# Mutating a minibinder against a bacterial peroxiredoxin

The target is a bacterial thioredoxin-dependent peroxiredoxin.

Target sequence: MTTATAAPETTPISLGSIAPDFSLPDSENKQWKLSKFLGKKPVALFFYPLDWSPTCTKENACFSRDLSRFGKCAEVAGISIDSVWSHKAWKTHMGLNHTLLADMQRKVCKAYGLYFPDANISQRATVLIGKNGKIAWVHVEPDITKERDYKELEDQLAKLQ

Starting binder: SPEAEKLMKKAQKLFDKLEKKGKISEDLRVPFEALKEIYAEEPGNRGAVRIAMREQYEEMKKL

In silico complex, binder last:
């Protein structure tokens, strides 16, 4: 019999864990696979709730402007439960250049313990994965409606260099 | 779900009112229309749309 404890899919992945591998389609419907990048440079995964929201729009616009700094240091991808079609339309509307991955079945956010069941979405969270394939940093925003802090992300990426 | 339907209707009424006043920019219109389309076409994402449309509604109230 199960007691009322948090399911693994809602408990954020631990530092030092092996990052679960996955493959998700990008906005051009090409498969993006995590393990393709491991061993080459760190990976930064930006989980966010939904395309088109004002909060997510502000975050992704700022992130896209800073892409050259992050892209030199890490492979970067945003992940949400939106379709490939939504990501493509949103990227076109906003002029976004960074990779957006479609986790429509919620498999990846659940594997990383970032599933938010109340609205069937991911948490707003940042996951950094070192070249060794292990989780180097995880930050989950306590208020899903608040933008994440880029300064902390930059500091953590610098540590992975 | 009944609360999400109520929000969608409320947001549409405010949007229409603001549109008549010429206060709707493309930066607001395109996301608003996209959220409505997701709501109609992707039932599994309606909870997420409710959150995003609440944010949009609050932004529109400032106009």
């Amino acid at each position: 019999m199960t007691t009322a404890t948090a399911a693994p899919e809602t408990t954020p992945i631990s530092l030092g864990s092996i990052a679960p591998d996955f493959s998700l389609p990008d906005s051009e419907n090409k498969q993006w696979k995590l393990s393709k990048f491991l061993g080459k440079k760190p990976v930064a995964l930006f989980f966010y709730p939904l395309d088109w929201s004002p909060t997510c729009t502000k975050e992704n616009a700022c992130f896209s402007r800073d892409l050259s700094r992050f892209g030199k240091c890490a492979e970067v991808a945003g992940i949400s439960i939106d379709s490939v079609w939504s990501h493509k339309a949103w990227k076109t509307h906003m002029g976004l250049n960074h990779t957006l991955l479609a986790d429509m079945q919620r498999k990846v956010c659940k594997a990383y313990g970032l599933y938010f069941p109340d609205a069937n979405i991911s948490q707003r969270a940042t996951v950094l994965i070192g070249k060794n394939g292990k989780i180097a940093w995880v930050h989950v925003e306590p208020d899903i409606t608040k933008e994440r802090d880029y300064k902390e992300l930059e500091d953590q990426l610098a540590k992975l260099q | 779900s009944p609360e999400a339907e109520k929000l969608m209707k409320k947001a549409q009424k405010l949007f229409d009112k603001l549109e008549k006043k010429g206060k709707i920019s493309e930066d607001l219109r395109v996301p608003f229309e996209a959220l409505k389309e997701i709501y109609a076409e992707e039932p599994g994402n309606r909870g997420a749309v409710r959150i995003a449309m609440r944010e949009q509604y609050e932004e529109m109230k400032k106009l």

Every structure and outcome here is a computed prediction, not a laboratory measurement.

## Asn45Tyr

Q: The binder's Asn45, in a loop, hydrogen-bonds to the target's Arg106. What happens with tyrosine there?

A: The variant is predicted to bind more weakly than the starting design, which remains the incumbent, or best design so far. No reliable placement on the target emerges. The ring may be too bulky for this site.

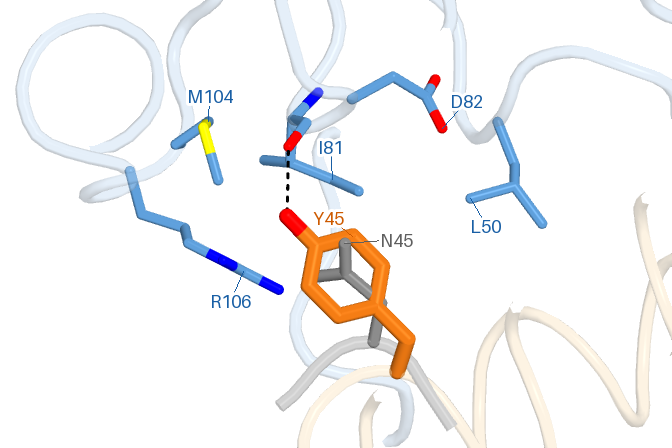
Asn45Tyr near the target's Ile81 and Arg106, with the old side chain gray, the new one orange and target residues blue. Throughout, dashed lines are the polar contacts of just the one model drawn; the text counts only contacts that most of the models share.

## Ile38Val

Q: Ile38, in the binder's second helix, grazes the target's Trp52, Asp82 and Ser86. How does valine compare?

A: It brings a predicted loss. Val38 makes no consistent contact with the target, suggesting that isoleucine's extra carbon supplies useful reach.

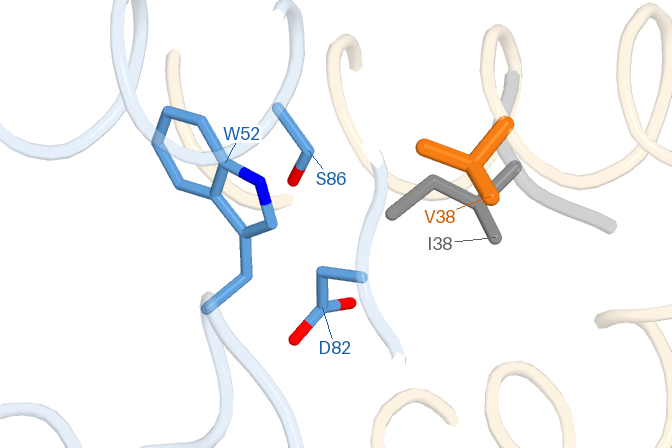
Ile38Val with the target's Trp52, Asp82 and Ser86.

## Val30His

Q: Val30, also in the second helix, rests against the target's Trp52 and His93. What does histidine do?

A: The modelled interaction gets weaker. His30 keeps both neighbours and adds a hydrogen bond to His93, so the contacts alone do not explain the result. Partly burying a polar ring may cost more than the bond returns.

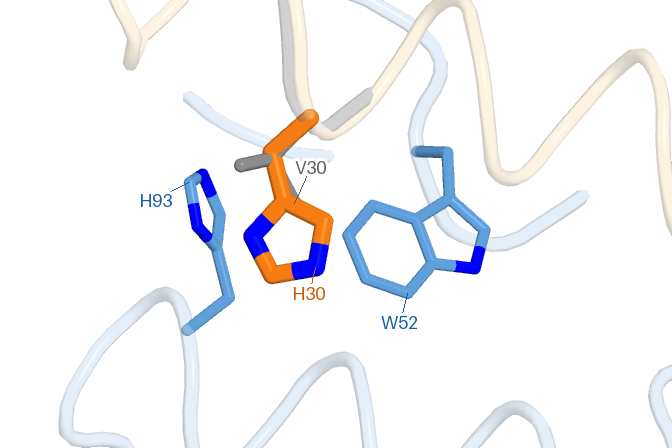
Val30His beside the target's Trp52 and His93.

## Leu35Phe

Q: The binder's Leu35 lies against the target's Trp52 from the same helix. How does phenylalanine fare?

A: This mutation is predicted to be deleterious. Phe35 touches the target's Leu50 and Ser53 as well as Trp52, but wider contact need not mean better fit. A rigid ring may sit less comfortably here than leucine.

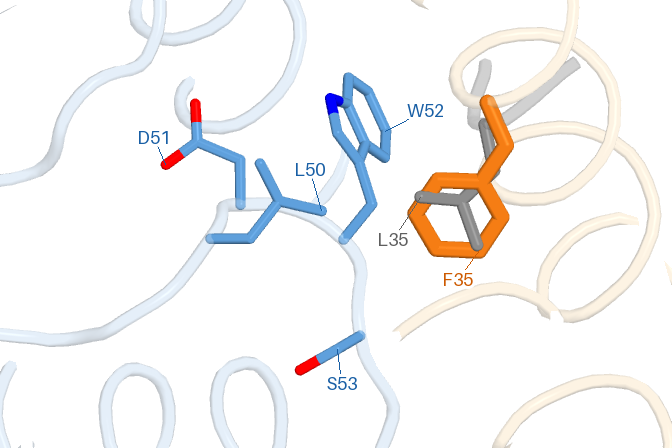
Leu35Phe with the target's Leu50, Trp52 and Ser53.

## Glu42Asp

Q: Glu42, in a binder loop, lightly touches the target's Ser83 and Met104. What if it becomes aspartate?

A: The change is predicted to be neutral, and the incumbent stays. The shorter Asp42 has no lasting target contact, and the binder's Gly44 loses its backbone hydrogen bond to the target's Arg106. Neither contact seems decisive in this design.

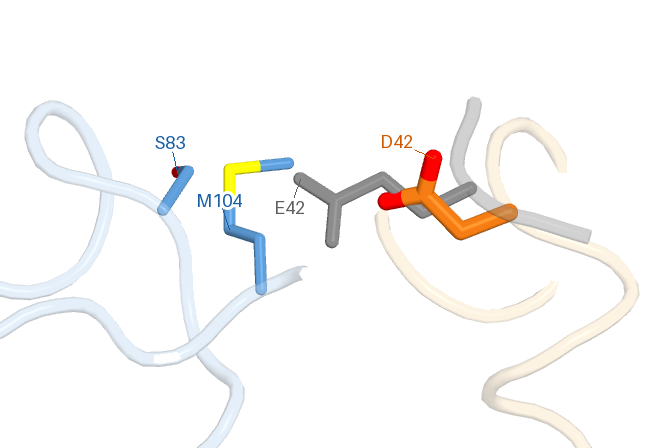
Glu42Asp near the target's Ser83 and Met104.

## Gln56Trp

Q: Gln56, in the binder's third helix, only brushes the target's Pro54. What does tryptophan do there?

A: It gives a predicted gain and becomes part of the incumbent. Trp56 packs against Pro54 and hydrogen-bonds to the backbone of the target's Trp52. The indole probably suits this spot by offering both a flat face for proline and an NH for a backbone carbonyl.

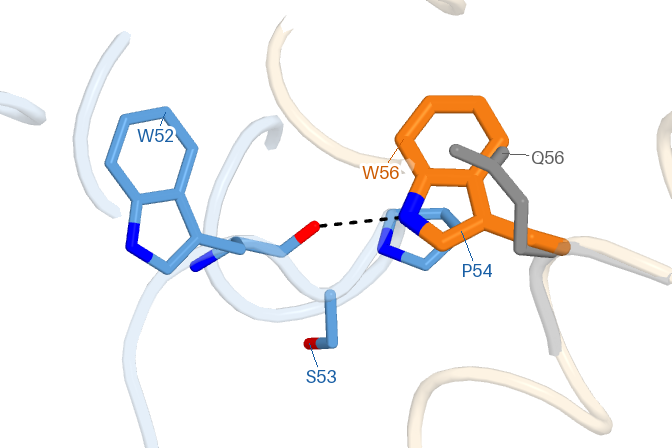
Gln56Trp with the target's Trp52, Ser53 and Pro54.

## Glu55Leu

Q: The binder's neighbouring Glu55 lies against the target's Pro54 and hydrogen-bonds to both the side chain and backbone of Thr55. How does leucine compare?

A: The variant is predicted to bind more weakly. Leu55 retains the Pro54 contact but cannot make the hydrogen bonds. The carboxylate likely matters because it satisfies polar groups near the start of a target helix.

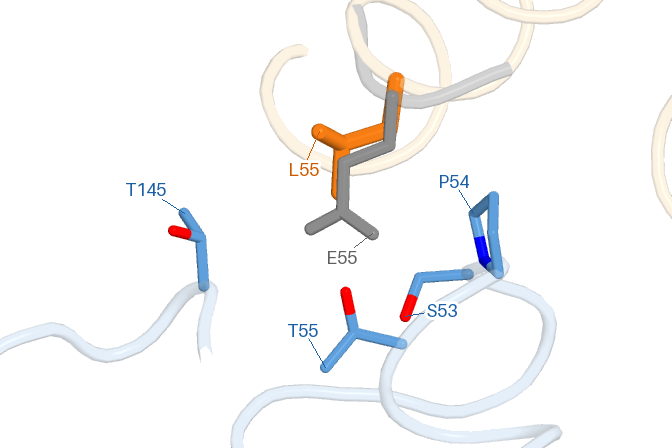
Glu55Leu beside the target's Pro54 and Thr55.

## Ala52Gly

Q: Ala52, in the binder's third helix, sits against the target's Leu50 and Ser53. What follows from changing it to glycine?

A: The modelled interaction gets stronger, and this variant is the new incumbent. Gly52 only skims the target's Leu50, Ser53 and Pro54. Glycine usually destabilizes a helix, but removing the methyl may let this one settle more comfortably against the target.

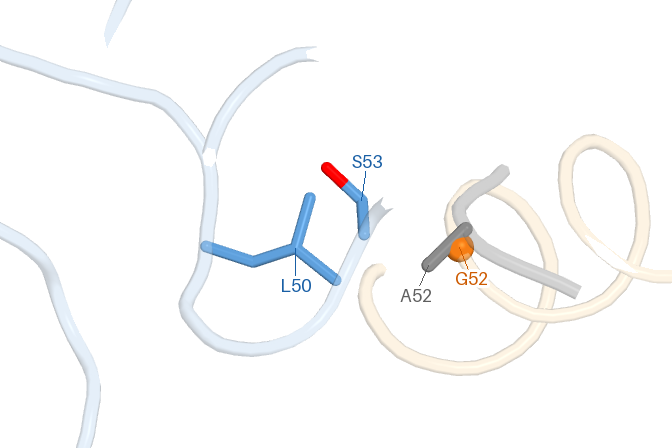
Ala52Gly next to the target's Leu50 and Ser53.

## Gly52Phe

Q: The binder's Gly52 now makes light contact with the target's Leu50, Ser53 and Pro54. What does phenylalanine do in its place?

A: The result is a large predicted loss. Phe52 presses on those residues and the target's Pro49, and the binder's Glu55 picks up Thr145. However, Glu55 loses its bond to the Thr55 backbone, while the binder's Ile51 and Glu59 leave the target's Ala119 and Pro54, respectively. The ring probably wedges the helix out of position.

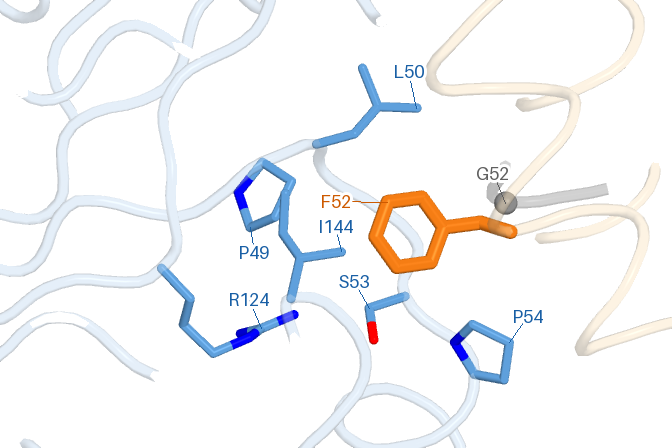
Gly52Phe among the target's Pro49, Leu50, Ser53 and Pro54.

## Asn45Gln

Q: The binder's Asn45 still hydrogen-bonds to the target's Arg106. How does glutamine, one carbon longer, perform?

A: It is predicted to be deleterious. Gln45 keeps the Arg106 bond and adds one to the backbone of the target's Ile81, so the contacts offer no clear cause. Together with the tyrosine variant, this hints that the loop prefers a compact residue.

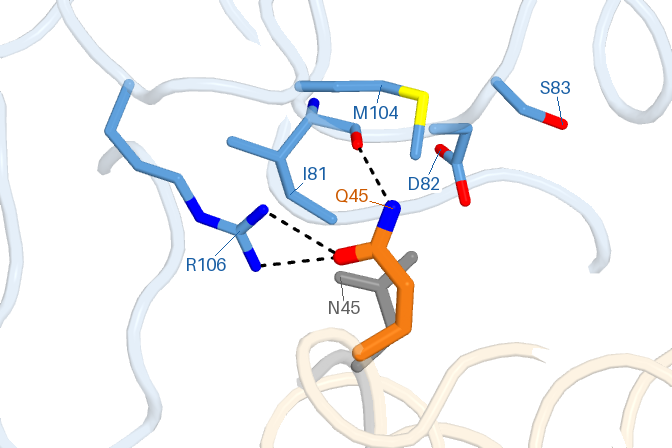
Asn45Gln with the target's Ile81 and Arg106.

## Pro2Lys+Leu7Ile+Glu37Lys

Q: Pro2 and Leu7, in the binder's first helix, have no regular target contact, while Glu37, in the second, leans on the target's Trp85. What happens when they become lysine, isoleucine and lysine?

A: The variant is predicted to bind more tightly, and all three mutations carry forward. Lys2 and Ile7 remain off the interface, and Lys37 still lies against Trp85. A positive charge can interact favorably with an aromatic face, but the gain cannot be assigned to any one mutation.

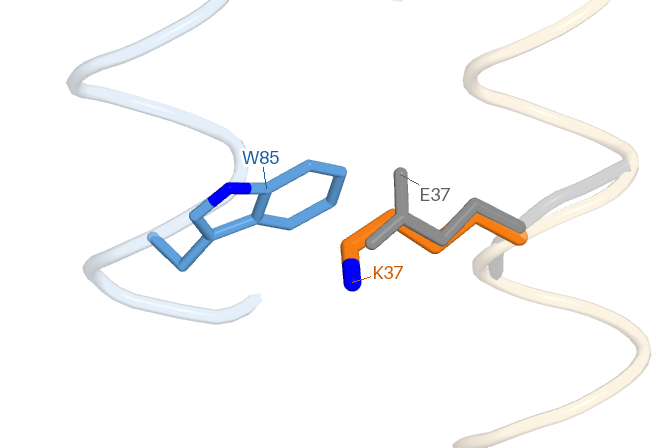
Glu37Lys beside the target's Trp85.

## Pro31Ala

Q: Pro31, in the binder's second helix, contacts the target's Trp52. What is the effect of alanine?

A: Predicted binding is about the same, so the incumbent keeps proline. Ala31 still meets Trp52. Elsewhere, the binder's Asp27 gains a hydrogen bond to the target's His93, and its Trp56 reaches the target's Ser53. Either small nonpolar residue appears sufficient.

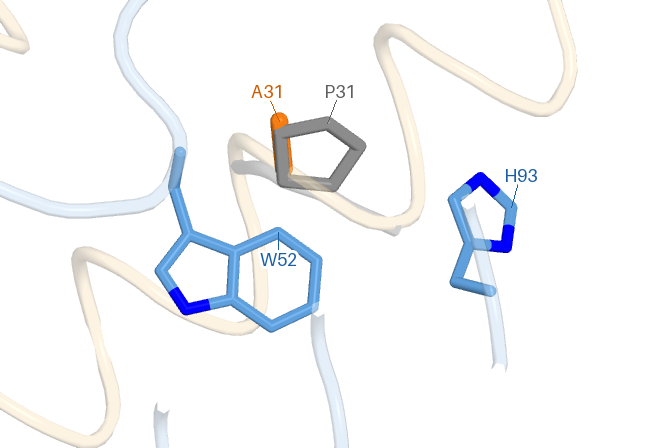
Pro31Ala with the target's Trp52 and His93.

## Ala34Met+Lys37Val+Trp56Ile

Q: The binder's Ala34 touches the target's Trp52, Lys37 touches Trp85, and Trp56 contacts Pro54 while bonding to the Trp52 backbone. How do methionine, valine and isoleucine fare together?

A: The modelled interaction gets weaker. Met34 spans Trp52 and Trp85, Val37 stays on Trp85, and the binder's Glu55 gains a hydrogen bond to the target's Ser53. Ile56 keeps Pro54 but lacks the backbone bond. That is a plausible cause, though the other mutations may contribute.

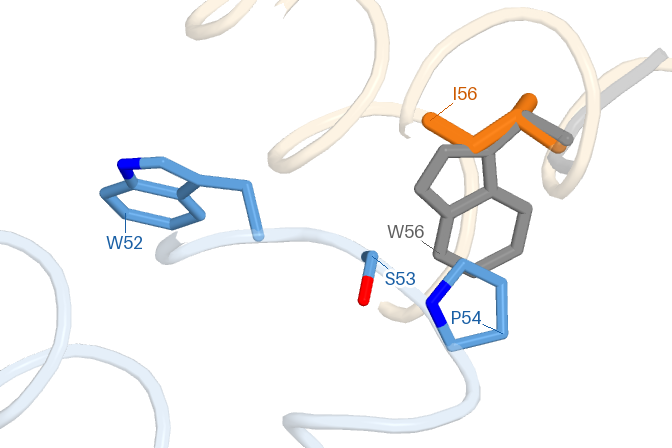
Trp56Ile near the target's Trp52, Ser53 and Pro54.

## Ala34His

Q: What if the binder's Ala34, resting on the target's Trp52 from the second helix, alone becomes histidine?

A: There is a predicted loss. His34 touches the target's Trp52 and Trp85, and the binder's Trp56 reaches Ser53, but the binder's Ile38 loses its contact with Trp85. A larger residue at 34 may crowd the packing around the target's tryptophans.

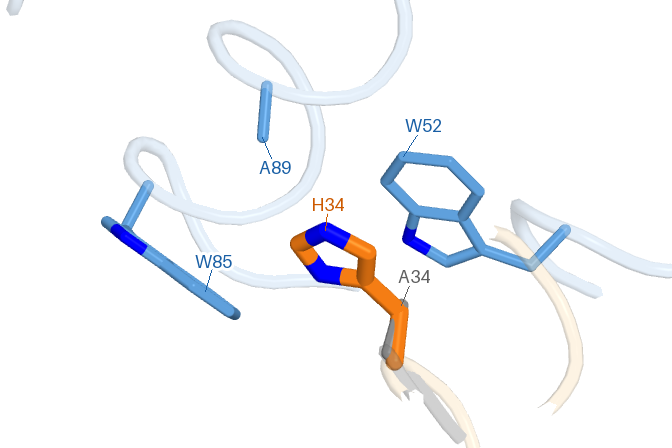
Ala34His with the target's Trp52, Trp85 and Ala89.

## Ile51Val

Q: Ile51, in the binder's third helix, packs against the target's Ala119. Does valine make a difference?

A: The mutation is predicted to be neutral and is not kept. Val51 only grazes the target's Leu50, Ala119 and Ile121, while the binder's Arg50 gains a hydrogen bond to the backbone of the target's Asp118. That bond may offset the looser packing.

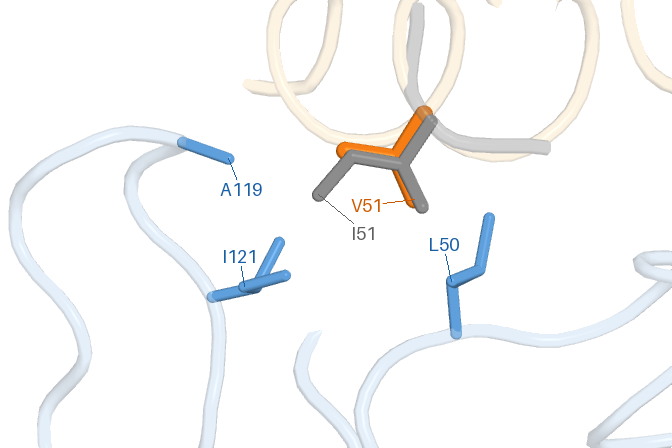
Ile51Val near the target's Leu50, Ala119 and Ile121.

## Val30Ser+Ala48Phe+Gly52Ile

Q: The binder's Val30 contacts the target's Trp52 and His93, Ala48 sits on Leu50, and Gly52 skims Leu50, Ser53 and Pro54. What comes of serine, phenylalanine and isoleucine at these positions?

A: The variant is predicted to bind far more weakly, and no dependable bound arrangement is found. Bulk at 48 and 52 may obstruct the third helix, consistent with Gly52Phe, while serine removes nonpolar surface at 30. Their separate effects are unknown.

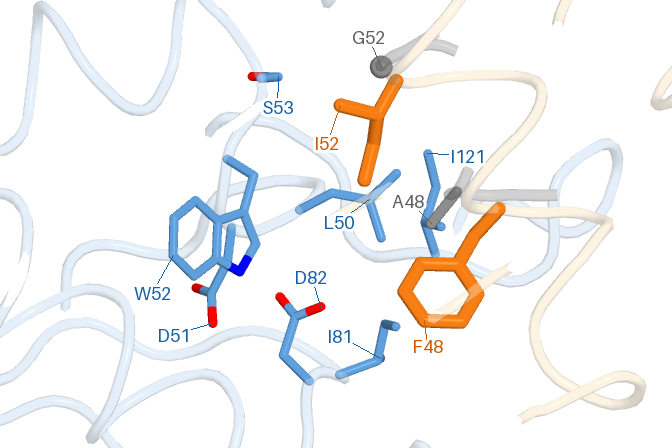
Ala48Phe+Gly52Ile with the target's Leu50, Trp52 and Ser53.

## Ile38Thr

Q: In the incumbent, the binder's Ile38 packs against the target's Trp85. How does threonine compare?

A: It is predicted to be deleterious. Thr38 has no persistent target contact, although the binder's Trp56 gains one with the target's Ser53. Like valine, threonine is probably too short for this position.

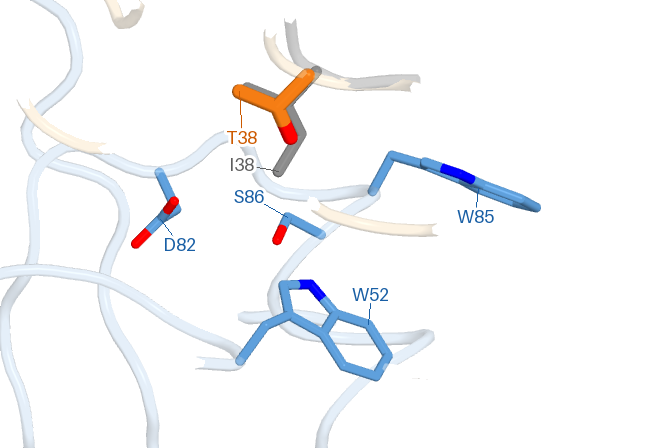
Ile38Thr with the target's Trp52, Trp85 and Ser86.

## The final design

The best design overall carries Pro2Lys+Leu7Ile+Ala52Gly+Gln56Trp together with Glu37Lys. It shows a large predicted gain over the start, and its interface is modelled with confidence.

Final binder: SKEAEKIMKKAQKLFDKLEKKGKISEDLRVPFEALKKIYAEEPGNRGAVRIGMREWYEEMKKL

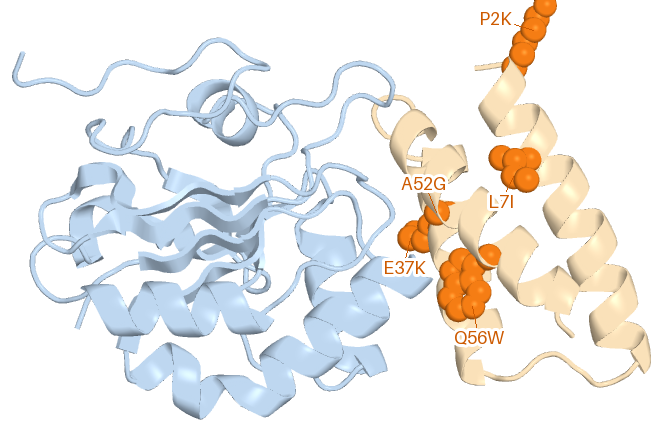
The final complex, with the target pale blue, the binder pale orange and side chains that differ from the start as orange spheres.

## What this target wants from a binder

The predictions favor modest nonpolar side chains around the target's Trp52, supplied by the binder's Val30, Pro31, Ala34 and Leu35. Alanine also serves at 31, whereas rings at 30, 34 or 35 are disfavored. Against the target's Trp85, they favor the reach of Ile38 over valine or threonine. Lys37 lies there too, though its own contribution is unresolved.

In the binder's loop, Gly44 hydrogen-bonds to the target's Arg106 and Asn120, and the compact Asn45 is preferred for bonding to Arg106. Glu42 bonds to the target's Ser83 in the final model, although aspartate was tolerated earlier.

Along the third helix, the predictions favor glycine at 52, with a small Ala48 on the target's Leu50 and isoleucine or valine at 51 near Ala119. Glu55 supplies hydrogen bonds to the target's Thr55, Trp56 combines packing on Pro54 with a bond to the Trp52 backbone, and Glu59 also meets Pro54. Above all, the predictions argue against bulk at binder position 52, and against assuming that added contacts mean a better fit.